# Reviewing mutations in a minibinder against a YdhG-like domain-containing protein

The target is a YdhG-like domain-containing protein.

Target sequence: MADPEDVEREKAERAERAAYHVDADRKRRERESAKAQVLVDAFVASAREAGFPTEELTAKPWSGSGRYRTGVQGWYLRRDLSIGVGTDGGYYVLVTAPQRFGRWRSVALEPSPPPLQVGAGARDGESIALDALLKLRLDAGPTFT

Starting binder sequence: SREELLKGVKFLKELIELMGPQAYEKFIKQAKEIAEKFESEFPEIAKAIREKVIEYYENGELEKAIKELEKLIFILEQ

Predicted starting complex, target first:
């Protein structure tokens, strides 16, 4: 039978190692998102120069039906409407928590730090580099959705 | 309800798939809220979210977090 003091000590040591890794991972995430933001900014510039029409980005709740208006003008990056780029240079994940009273059908959505790889942590062969996704979007032309 | 929890767990998986580690703040917040919301209805699943899913994600073990989420999805679909 495990000594309660040993169990508590082991938990504390695991928590300390986790805290160290969380800080290191945060700094890595910040460096990666800064690099990704450069790619997003270049996409916005290219889409504007090419005259791609904008549309209001909408977000779906993860439970319930319909979509919420976000007030953000921009471009969808995937045809399933799961991610988009705003004219503000923001990267938007377009899935959100359900609103308690969703009859207003709008949500204030904050931009997310962009990833260098879309689909990270998914099964092999299902991820794509952000720069490749953005290039595919530009190559698809002004009419996308 | 079971169907609503299933959708929440699928959402957590989708966040990792769309953003990987960049979902950090949103993933942690949403995972905690989902676990709290369903604590009384599904205490074992809520515990797994708090003690396995969040821990794997915080440690950067995204594949383990995904595998745990897939286990929970399988359970909820039975």
């Amino acid at each position: 039978m495990a000594d309660p003091e040993d169990v508590e000590r082991e938990k504390a040591e695991r928590a300390e190692r986790a805290a160290y890794h969380v800080d290191a991972d945060r700094k890595r995430r910040e460096r990666e998102s800064a690099k990704a933001q450069v790619l997003v900014d270049a996409f916005v510039a290219s889409a504007r120069e090419a005259g791609f029409p904008t549309e209001e980005l909408t977000a779906k709740p993860w439970s319930g039906s319909g979509r919420y208006r976000t007030g953000v003008q921009g471009w969808y990056l995937r045809r399933d409407l799961s991610i988009g780029v705003g004219t503000d240079g923001g990267y938007y994940v377009l899935v959100t928590a359900p609103q308690r009273f969703g009859r207003w059908r709008s949500v204030a959505l904050e931009p997310s730090p962009p990833p260098l790889q879309v689909g990270a942590g998914a099964r092999d062969g299902e991820s794509i580099a952000l720069d490749a996704l953005l290039k595919l979007r530009l190559d698809a032309g002004p009419t996308f959705t | 309800s079971r169907e609503e929890l299933l959708k929440g767990v699928k959402f957590l998986k989708e966040l990792i798939e769309l953003m990987g580690p960049q979902a950090y703040e949103k993933f942690i917040k949403q995972a905690k809220e989902i676990a709290e919301k369903f604590e009384s209805e599904f205490p074992e699943i809520a515990k797994a979210i708090r003690e396995k899913v969040i821990e794997y994600y915080e440690n950067g073990e995204l594949e383990k977090a995904i595998k745990e989420l897939e286990k929970l999805i399988f359970i909820l679909e039975q």

All structures and outcomes here are computed predictions, and none has been confirmed by experiment.

## Trial 1: glycine 20 to phenylalanine, isoleucine 34 to methionine

The binder's Gly20 lies in a loop without lasting target contact, while Ile34 on helix 2 rests against the target's Trp62. The double mutant is far inferior to the starting design by the score. No reliable pose emerges, so contacts cannot show which mutation is responsible.

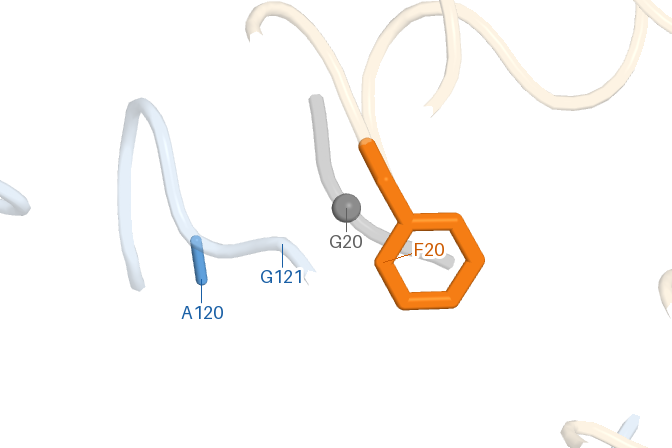
Glycine 20 to phenylalanine near target Ala120 and Gly121, with the old residue gray, the new orange and the target's residues blue. These views use one predicted model apiece and draw its polar contacts as dashes; the text counts only contacts that most of the models share.

## Trial 2: lysine 7 to glutamate, lysine 26 to glutamate

On binder helix 1, Lys7 lies against the target's Trp62 and Ser63; on helix 2, Lys26 grazes target Val93 and Ser112. By the score, reversing both charges is far inferior. Glu7 hydrogen-bonds to Ser63 but leaves Trp62, and Glu26 finds no steady partner. Lost tryptophan packing or the added negative charge could account for the drop.

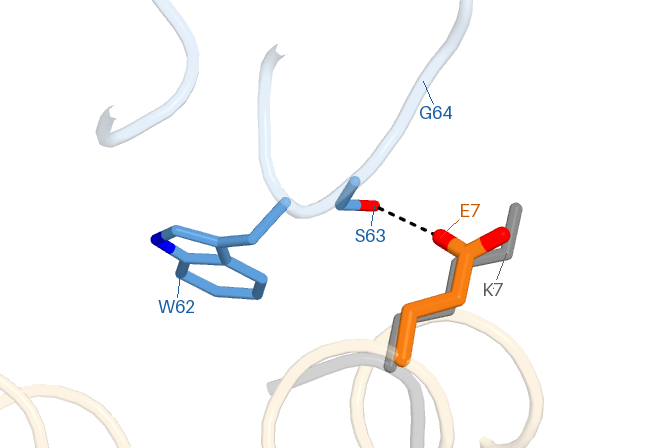
Lysine 7 to glutamate beside target Trp62, Ser63 and Gly64.

## Trial 3: leucine 15 to phenylalanine, glycine 20 to glutamate

The binder's Leu15, on helix 1, only brushes target Val93, and Gly20 has no regular partner. The result is far inferior to the starting design, with no dependable placement on the target. The loop may need glycine's small size or backbone freedom, although the bulkier Phe15 could also interfere.

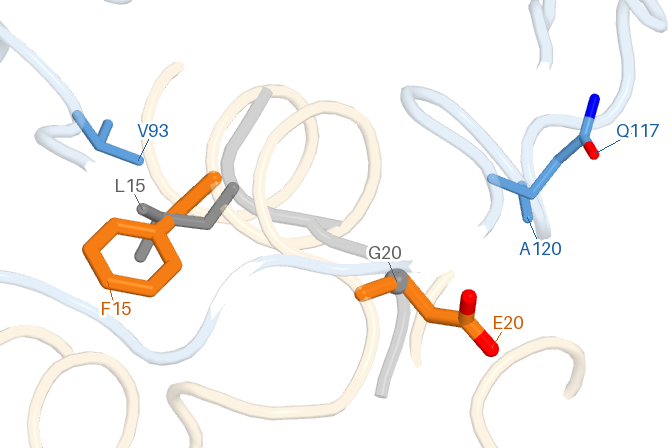
Glycine 20 to glutamate and leucine 15 to phenylalanine, with target Val93, Gln117 and Ala120.

## Trial 4: leucine 18 to valine, glutamine 30 to phenylalanine

Leu18 on binder helix 1 sits against target Ser82 and Ile83, and Gln30 on helix 2 hydrogen-bonds to target Trp62. This pair scores as far inferior, and its pose is uncertain. Valine has less reach than leucine and phenylalanine cannot reproduce glutamine's hydrogen bond, so either could contribute.

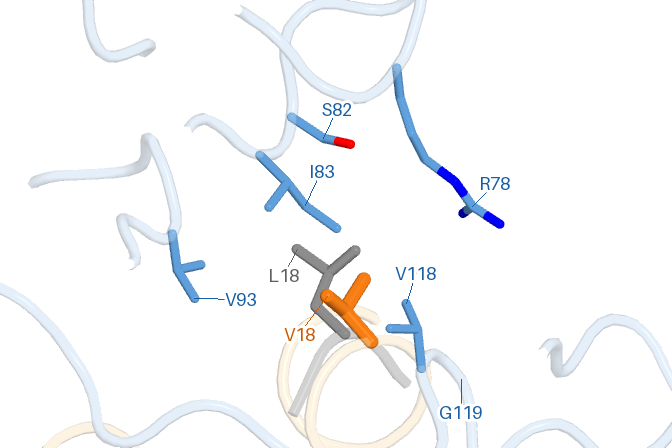
Leucine 18 to valine among target residues including Ser82, Ile83 and Val93.

## Trial 5: methionine 19 to serine, glutamate 44 to lysine

Met19 ends binder helix 1 and contacts target Val93, Ser112 and Pro113; Glu44 on helix 3 makes no lasting contact. The variant is superior by the score and becomes the best design so far.

Ser19 only skims target Val93 and Pro115, but its neighbor Leu18 gains a backbone hydrogen bond to target Tyr91 and packing against Val93. The binder's Gln22 trades its contacts with target Arg29 for a hydrogen bond to Glu32. A smaller residue at 19 plausibly lets the helix end settle closer, though the effect of Lys44 cannot be separated.

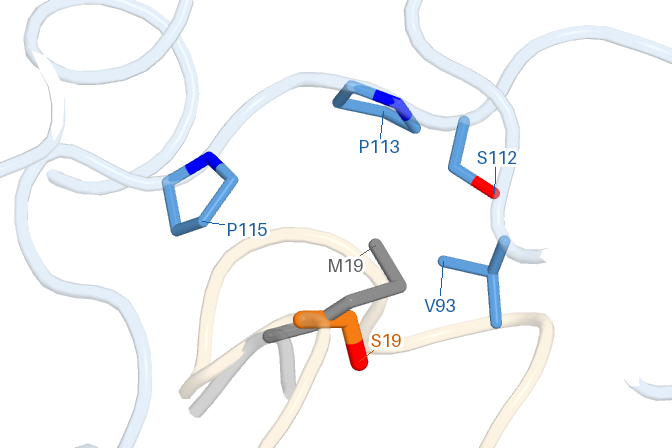
Methionine 19 to serine with target Val93, Ser112, Pro113 and Pro115.

## Trial 6: glycine 8 to alanine, leucine 18 to isoleucine

Gly8 on binder helix 1 grazes target Trp62, while Leu18 contacts target Ser82, Ile83, Val93 and Tyr91. The score is essentially level with the best design so far, and neither mutation is kept. Ala8 now meets Trp62; Ile18 loses Ser82 but preserves the other contacts, including the backbone hydrogen bond. Isoleucine appears tolerated, unless alanine is offsetting a cost.

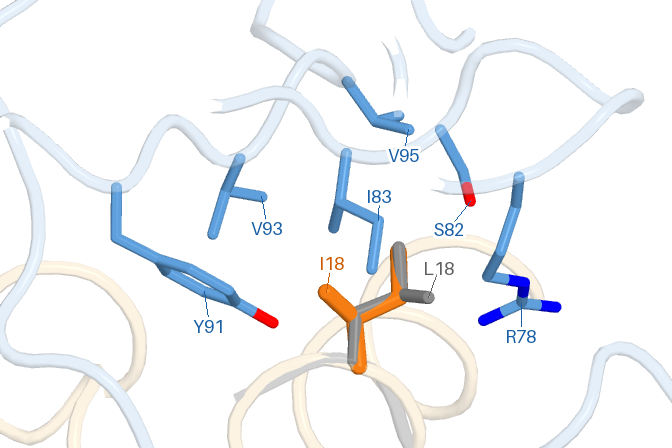
Leucine 18 to isoleucine amid target residues including Ser82, Ile83, Tyr91 and Val93.

## Trial 7: glycine 8 to leucine, serine 19 to phenylalanine

Both small binder residues touch the target lightly, Gly8 at Trp62 and Ser19 at Val93 and Pro115. Enlarging them gives a far inferior score and no trustworthy pose. Crowding at either site is a reasonable inference.

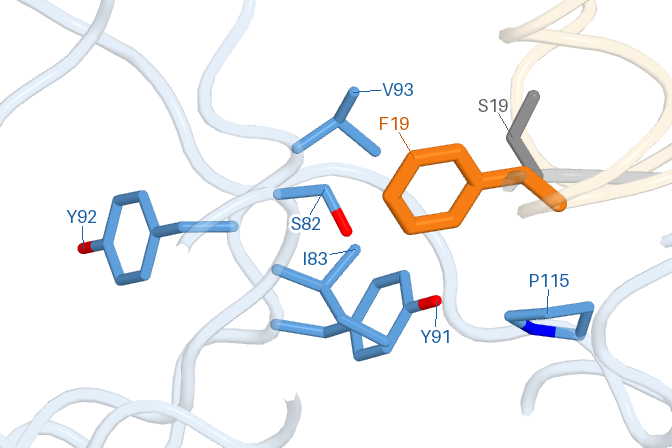
Serine 19 to phenylalanine, laid onto the earlier design's pose, near target Tyr91, Val93 and Pro115.

## Trial 8: glycine 20 to serine, glutamate 63 to aspartate

The binder's Gly20 now brushes target Pro115 and Ala120, and Glu63 on helix 4 rests on target Gly121. The mutant is inferior by the score. Ser20 hydrogen-bonds to target Ser33 and, backbone to backbone, to Pro113. However, Asp63 loses contact, and binder Gln22 gives up target Glu32, Pro114 and Pro115. The new bonds may not repay those losses.

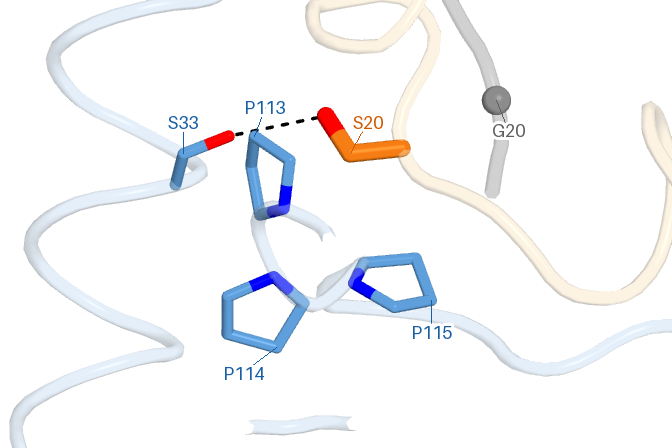
Glycine 20 to serine, with the old binder laid onto the new pose, beside target Ser33, Pro113, Pro114 and Pro115.

## Trial 9: lysine 26 to phenylalanine, glutamate 58 to aspartate

The binder's Lys26 skims target Val93, Val95 and Ser112, while Glu58 on helix 3 just reaches target Asp25. This combination proves superior, and both mutations are carried forward.

Phe26 only grazes target Val95 and Thr96, and Asp58 remains marginal. Elsewhere, binder Pro21 and Gln22 settle against target Arg29, with Gln22 recovering its hydrogen bond to that backbone in place of the one to Glu32. Phenylalanine may suit the valine-rich surface better than lysine, but such light contacts leave the cause open.

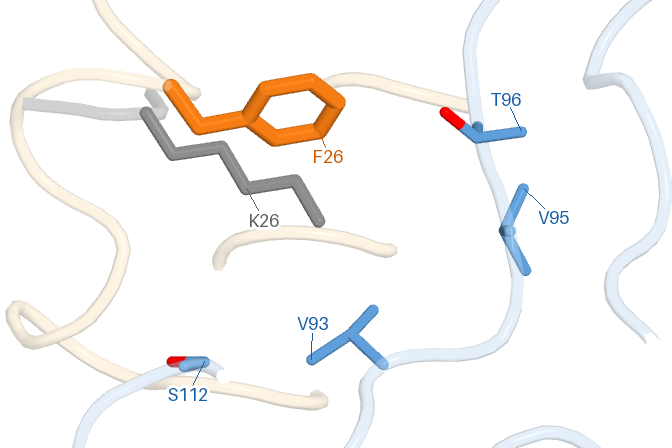
Lysine 26 to phenylalanine with target Val93, Val95, Thr96 and Ser112.

## Trial 10: glycine 20 to phenylalanine, asparagine 59 to histidine

Binder Gly20 lightly touches target Pro115 and Ala120, and Asn59 on helix 3 brushes target Asp25. Against the best design so far, the result is far inferior. The pose shifts, with Phe20 on target Arg29 and His59 grazing target Val22. Binder Gln22 loses its bond to Arg29, and binder Lys10 approaches the like-charged target Arg123. The ring probably does not fit where glycine sits.

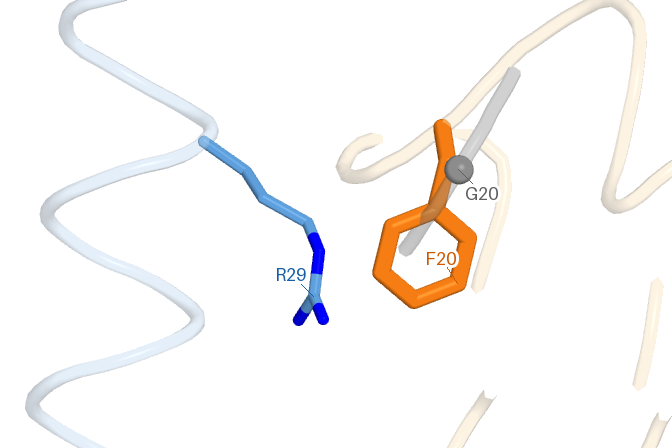
Glycine 20 to phenylalanine, with the old binder laid onto the new pose, beside target Arg29.

## Trial 11: lysine 7 to leucine, glutamate 14 to valine

On binder helix 1, Lys7 contacts target Ser63, and Glu14 skims target Lys60, Ser82 and Val95. The more hydrophobic variant is far inferior by the score. Leu7 reaches both Trp62 and Ser63 on the target, while Val14 brushes only Val95. Packing does not explain the decline; losing either charge might.

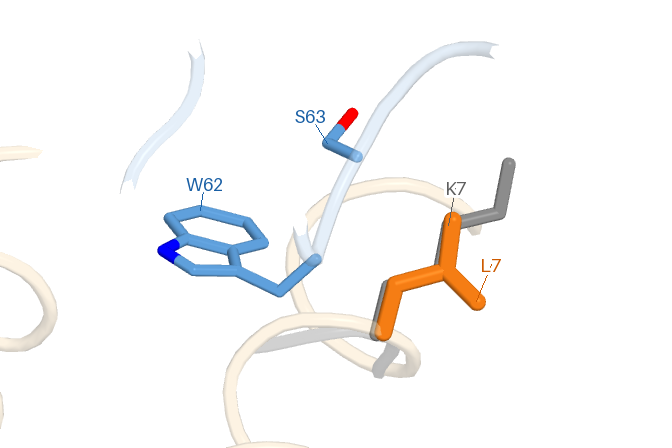
Lysine 7 to leucine beside target Trp62 and Ser63.

## Trial 12: lysine 7 to valine, asparagine 59 to lysine

Binder Lys7 lies against target Ser63, and Asn59 just reaches target Asp25. The score places this pair as far inferior. Val7 meets target Trp62 and Ser63, Lys59 has no lasting contact, and binder Glu14 gains a salt bridge with target Lys60. Losing Lys7, or the hydrogen bond from binder Gln22 to the target's Arg29 backbone, may outweigh these gains.

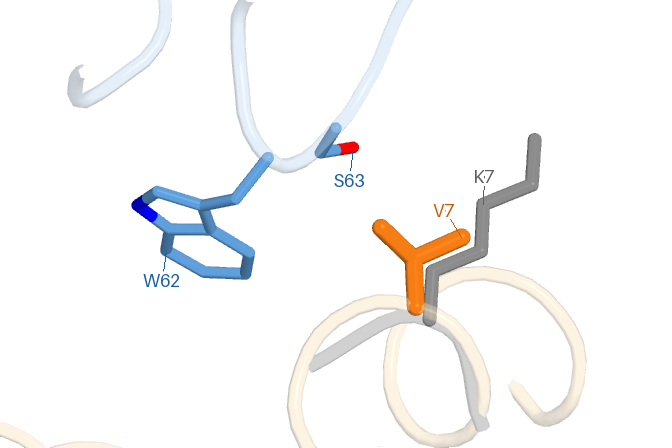
Lysine 7 to valine next to target Trp62 and Ser63.

## Trial 13: glutamate 4 to isoleucine, leucine 18 to methionine

Glu4, early in binder helix 1, rests on target Trp62; Leu18 engages target Ser82, Ile83, Val93 and Tyr91. Replacing both is far inferior by the score. Met18 keeps all of leucine's partners, whereas Ile4 only grazes Trp62 and neighboring Ser63. Reduced tryptophan contact is one possible cause, and methionine's greater flexibility is another.

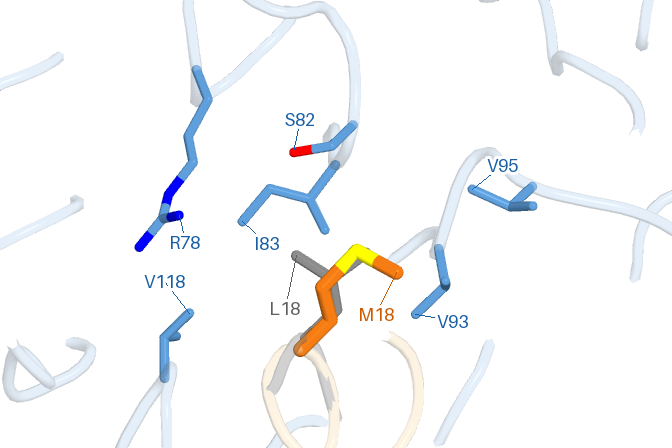
Leucine 18 to methionine among target residues including Ser82, Ile83 and Val93.

## Trial 14: lysine 7 to asparagine, leucine 18 to asparagine

The binder's Lys7 contacts target Ser63, and Leu18 occupies the patch around target Ile83 and Val93. The variant comes out far inferior and cannot be placed reliably. A polar amide is probably a poor match for that hydrophobic patch, though the change at 7 may add to the damage.

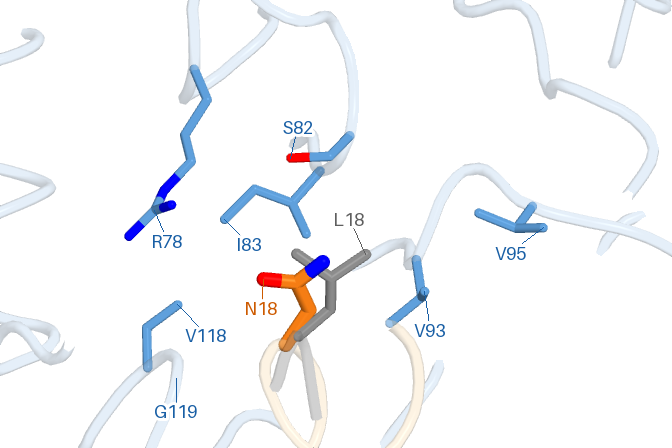
Leucine 18 to asparagine near target Ser82, Ile83, Val93 and Val118.

## Trial 15: glutamate 39 to alanine, aspartate 58 to glutamate

Glu39 on binder helix 2 has no steady target partner, and Asp58, here reverting to its original glutamate, brushes target Asp25. The result is superior by the score and becomes the best design so far.

Neither position gains a contact. Binder Phe26 now rests on target Thr96, while binder Lys7 and Glu63 lose their packing on target Ser63 and Gly121, respectively. The contacts do not clearly explain the gain; an indirect effect of helix-favoring alanine is possible.

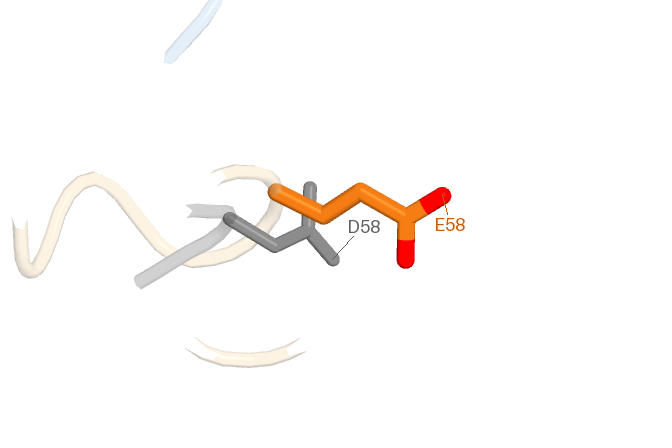
Aspartate 58 to glutamate, with no target residue close enough to draw.

## Trial 16: lysine 7 to alanine, phenylalanine 38 to asparagine

Binder Lys7 now lies against target Trp62, while Phe38 on helix 2 makes no lasting target contact. This mutant is inferior by the score. Ala7 touches target Trp62 and Ser63, and Asn38 stays off the interface. Binder Glu4 loses Trp62, and Phe11 and Phe26 both lose target Thr96, suggesting that one or both mutations alter how the helices sit.

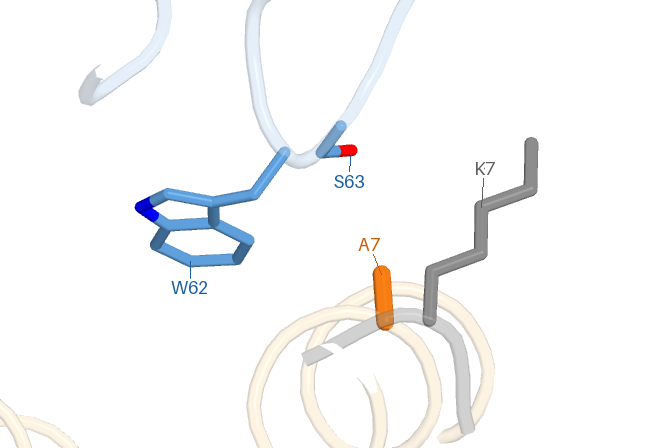
Lysine 7 to alanine with target Trp62 and Ser63.

## Trial 17: lysine 7 to asparagine, serine 19 to methionine

The binder's Lys7 rests on target Trp62, and Ser19 skims target Val93, Ser112 and Pro115. A far inferior score follows. Asn7 leaves Trp62 and hydrogen-bonds to target Ser63, while Met19 presses against target Tyr91, Val93 and Pro115. The backbone bonding of binder Glu17 moves from target Gly119 to Ala120 and Gly121. Restored bulk at 19 may displace the helix end, though Asn7 could matter as much.

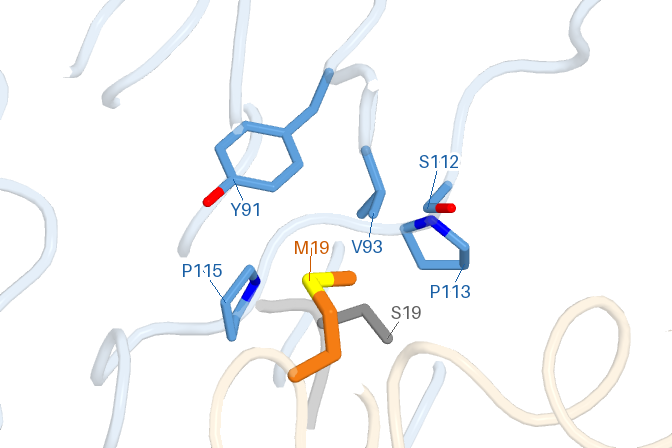
Serine 19 to methionine among target residues including Tyr91, Val93 and Pro115.

## Trial 18: glutamate 4 to arginine, tyrosine 24 to leucine

Binder Glu4 contacts target Trp62, and Tyr24 on helix 2 lies against target Arg29. The pair is inferior to the best design so far. Arg4 only brushes target Trp62, Ser63 and Pro98; Leu24 keeps Arg29, and binder Phe26 loses target Thr96. Looser tryptophan packing or the loss of an aromatic partner for Arg29 may be responsible.

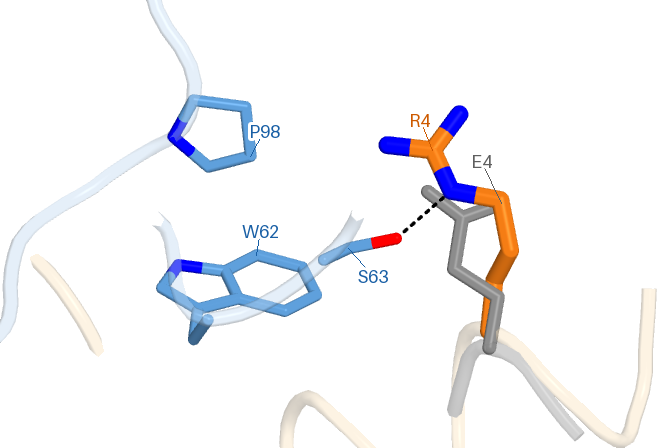
Glutamate 4 to arginine near target Trp62, Ser63 and Pro98.

## The final design

The overall best design comes from trial 15 and carries methionine 19 to serine, lysine 26 to phenylalanine, glutamate 39 to alanine and glutamate 44 to lysine. It is far superior to the starting design by the score, and its interface is predicted with confidence.

Final binder sequence: SREELLKGVKFLKELIELSGPQAYEFFIKQAKEIAEKFASEFPKIAKAIREKVIEYYENGELEKAIKELEKLIFILEQ

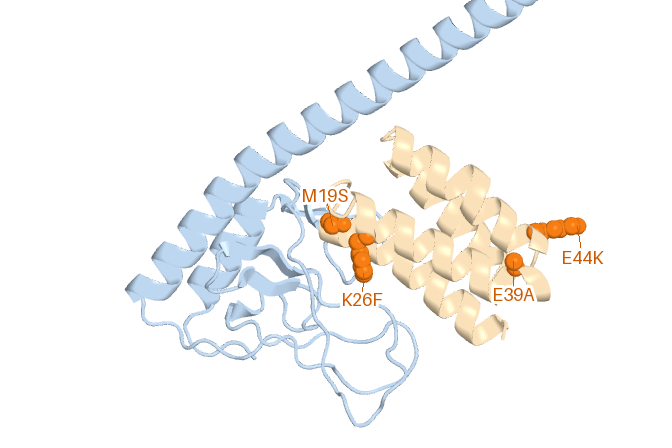
The final complex, with the target pale blue, the binder pale orange and the side chains that differ from the start as orange spheres.

## What this target wants from a binder

The predictions favor a binder that surrounds the target's Trp62 with Glu4, Lys7, Phe11 and Ile34. Binder Phe11 also covers target Val95 and shares Thr96 with binder Phe26. At binder position 18, they favor leucine, or possibly isoleucine, against target Ile83 and Val93, followed by a small residue at 19 and glycine at 20. Backbone hydrogen bonds tie binder Glu17 and Leu18 to target Gly119 and Tyr91.

Binder Pro21, Gln22 and Tyr24 gather around target Arg29, with Gln22 bonding to its backbone and lying along target Pro113 to Pro115. Binder Lys13 forms a salt bridge with target Asp124; the binder's nearby Glu17 and Glu70 may repel that aspartate, but neither is tested.

The predictions disfavor variants that replace Glu4, Lys7 or Gly20, add bulk at 19, or put valine, methionine or asparagine at 18, even when new contacts appear. Because every trial pairs two mutations, these preferences are inferences, best supported where different pairings agree, as at binder positions 7 and 20.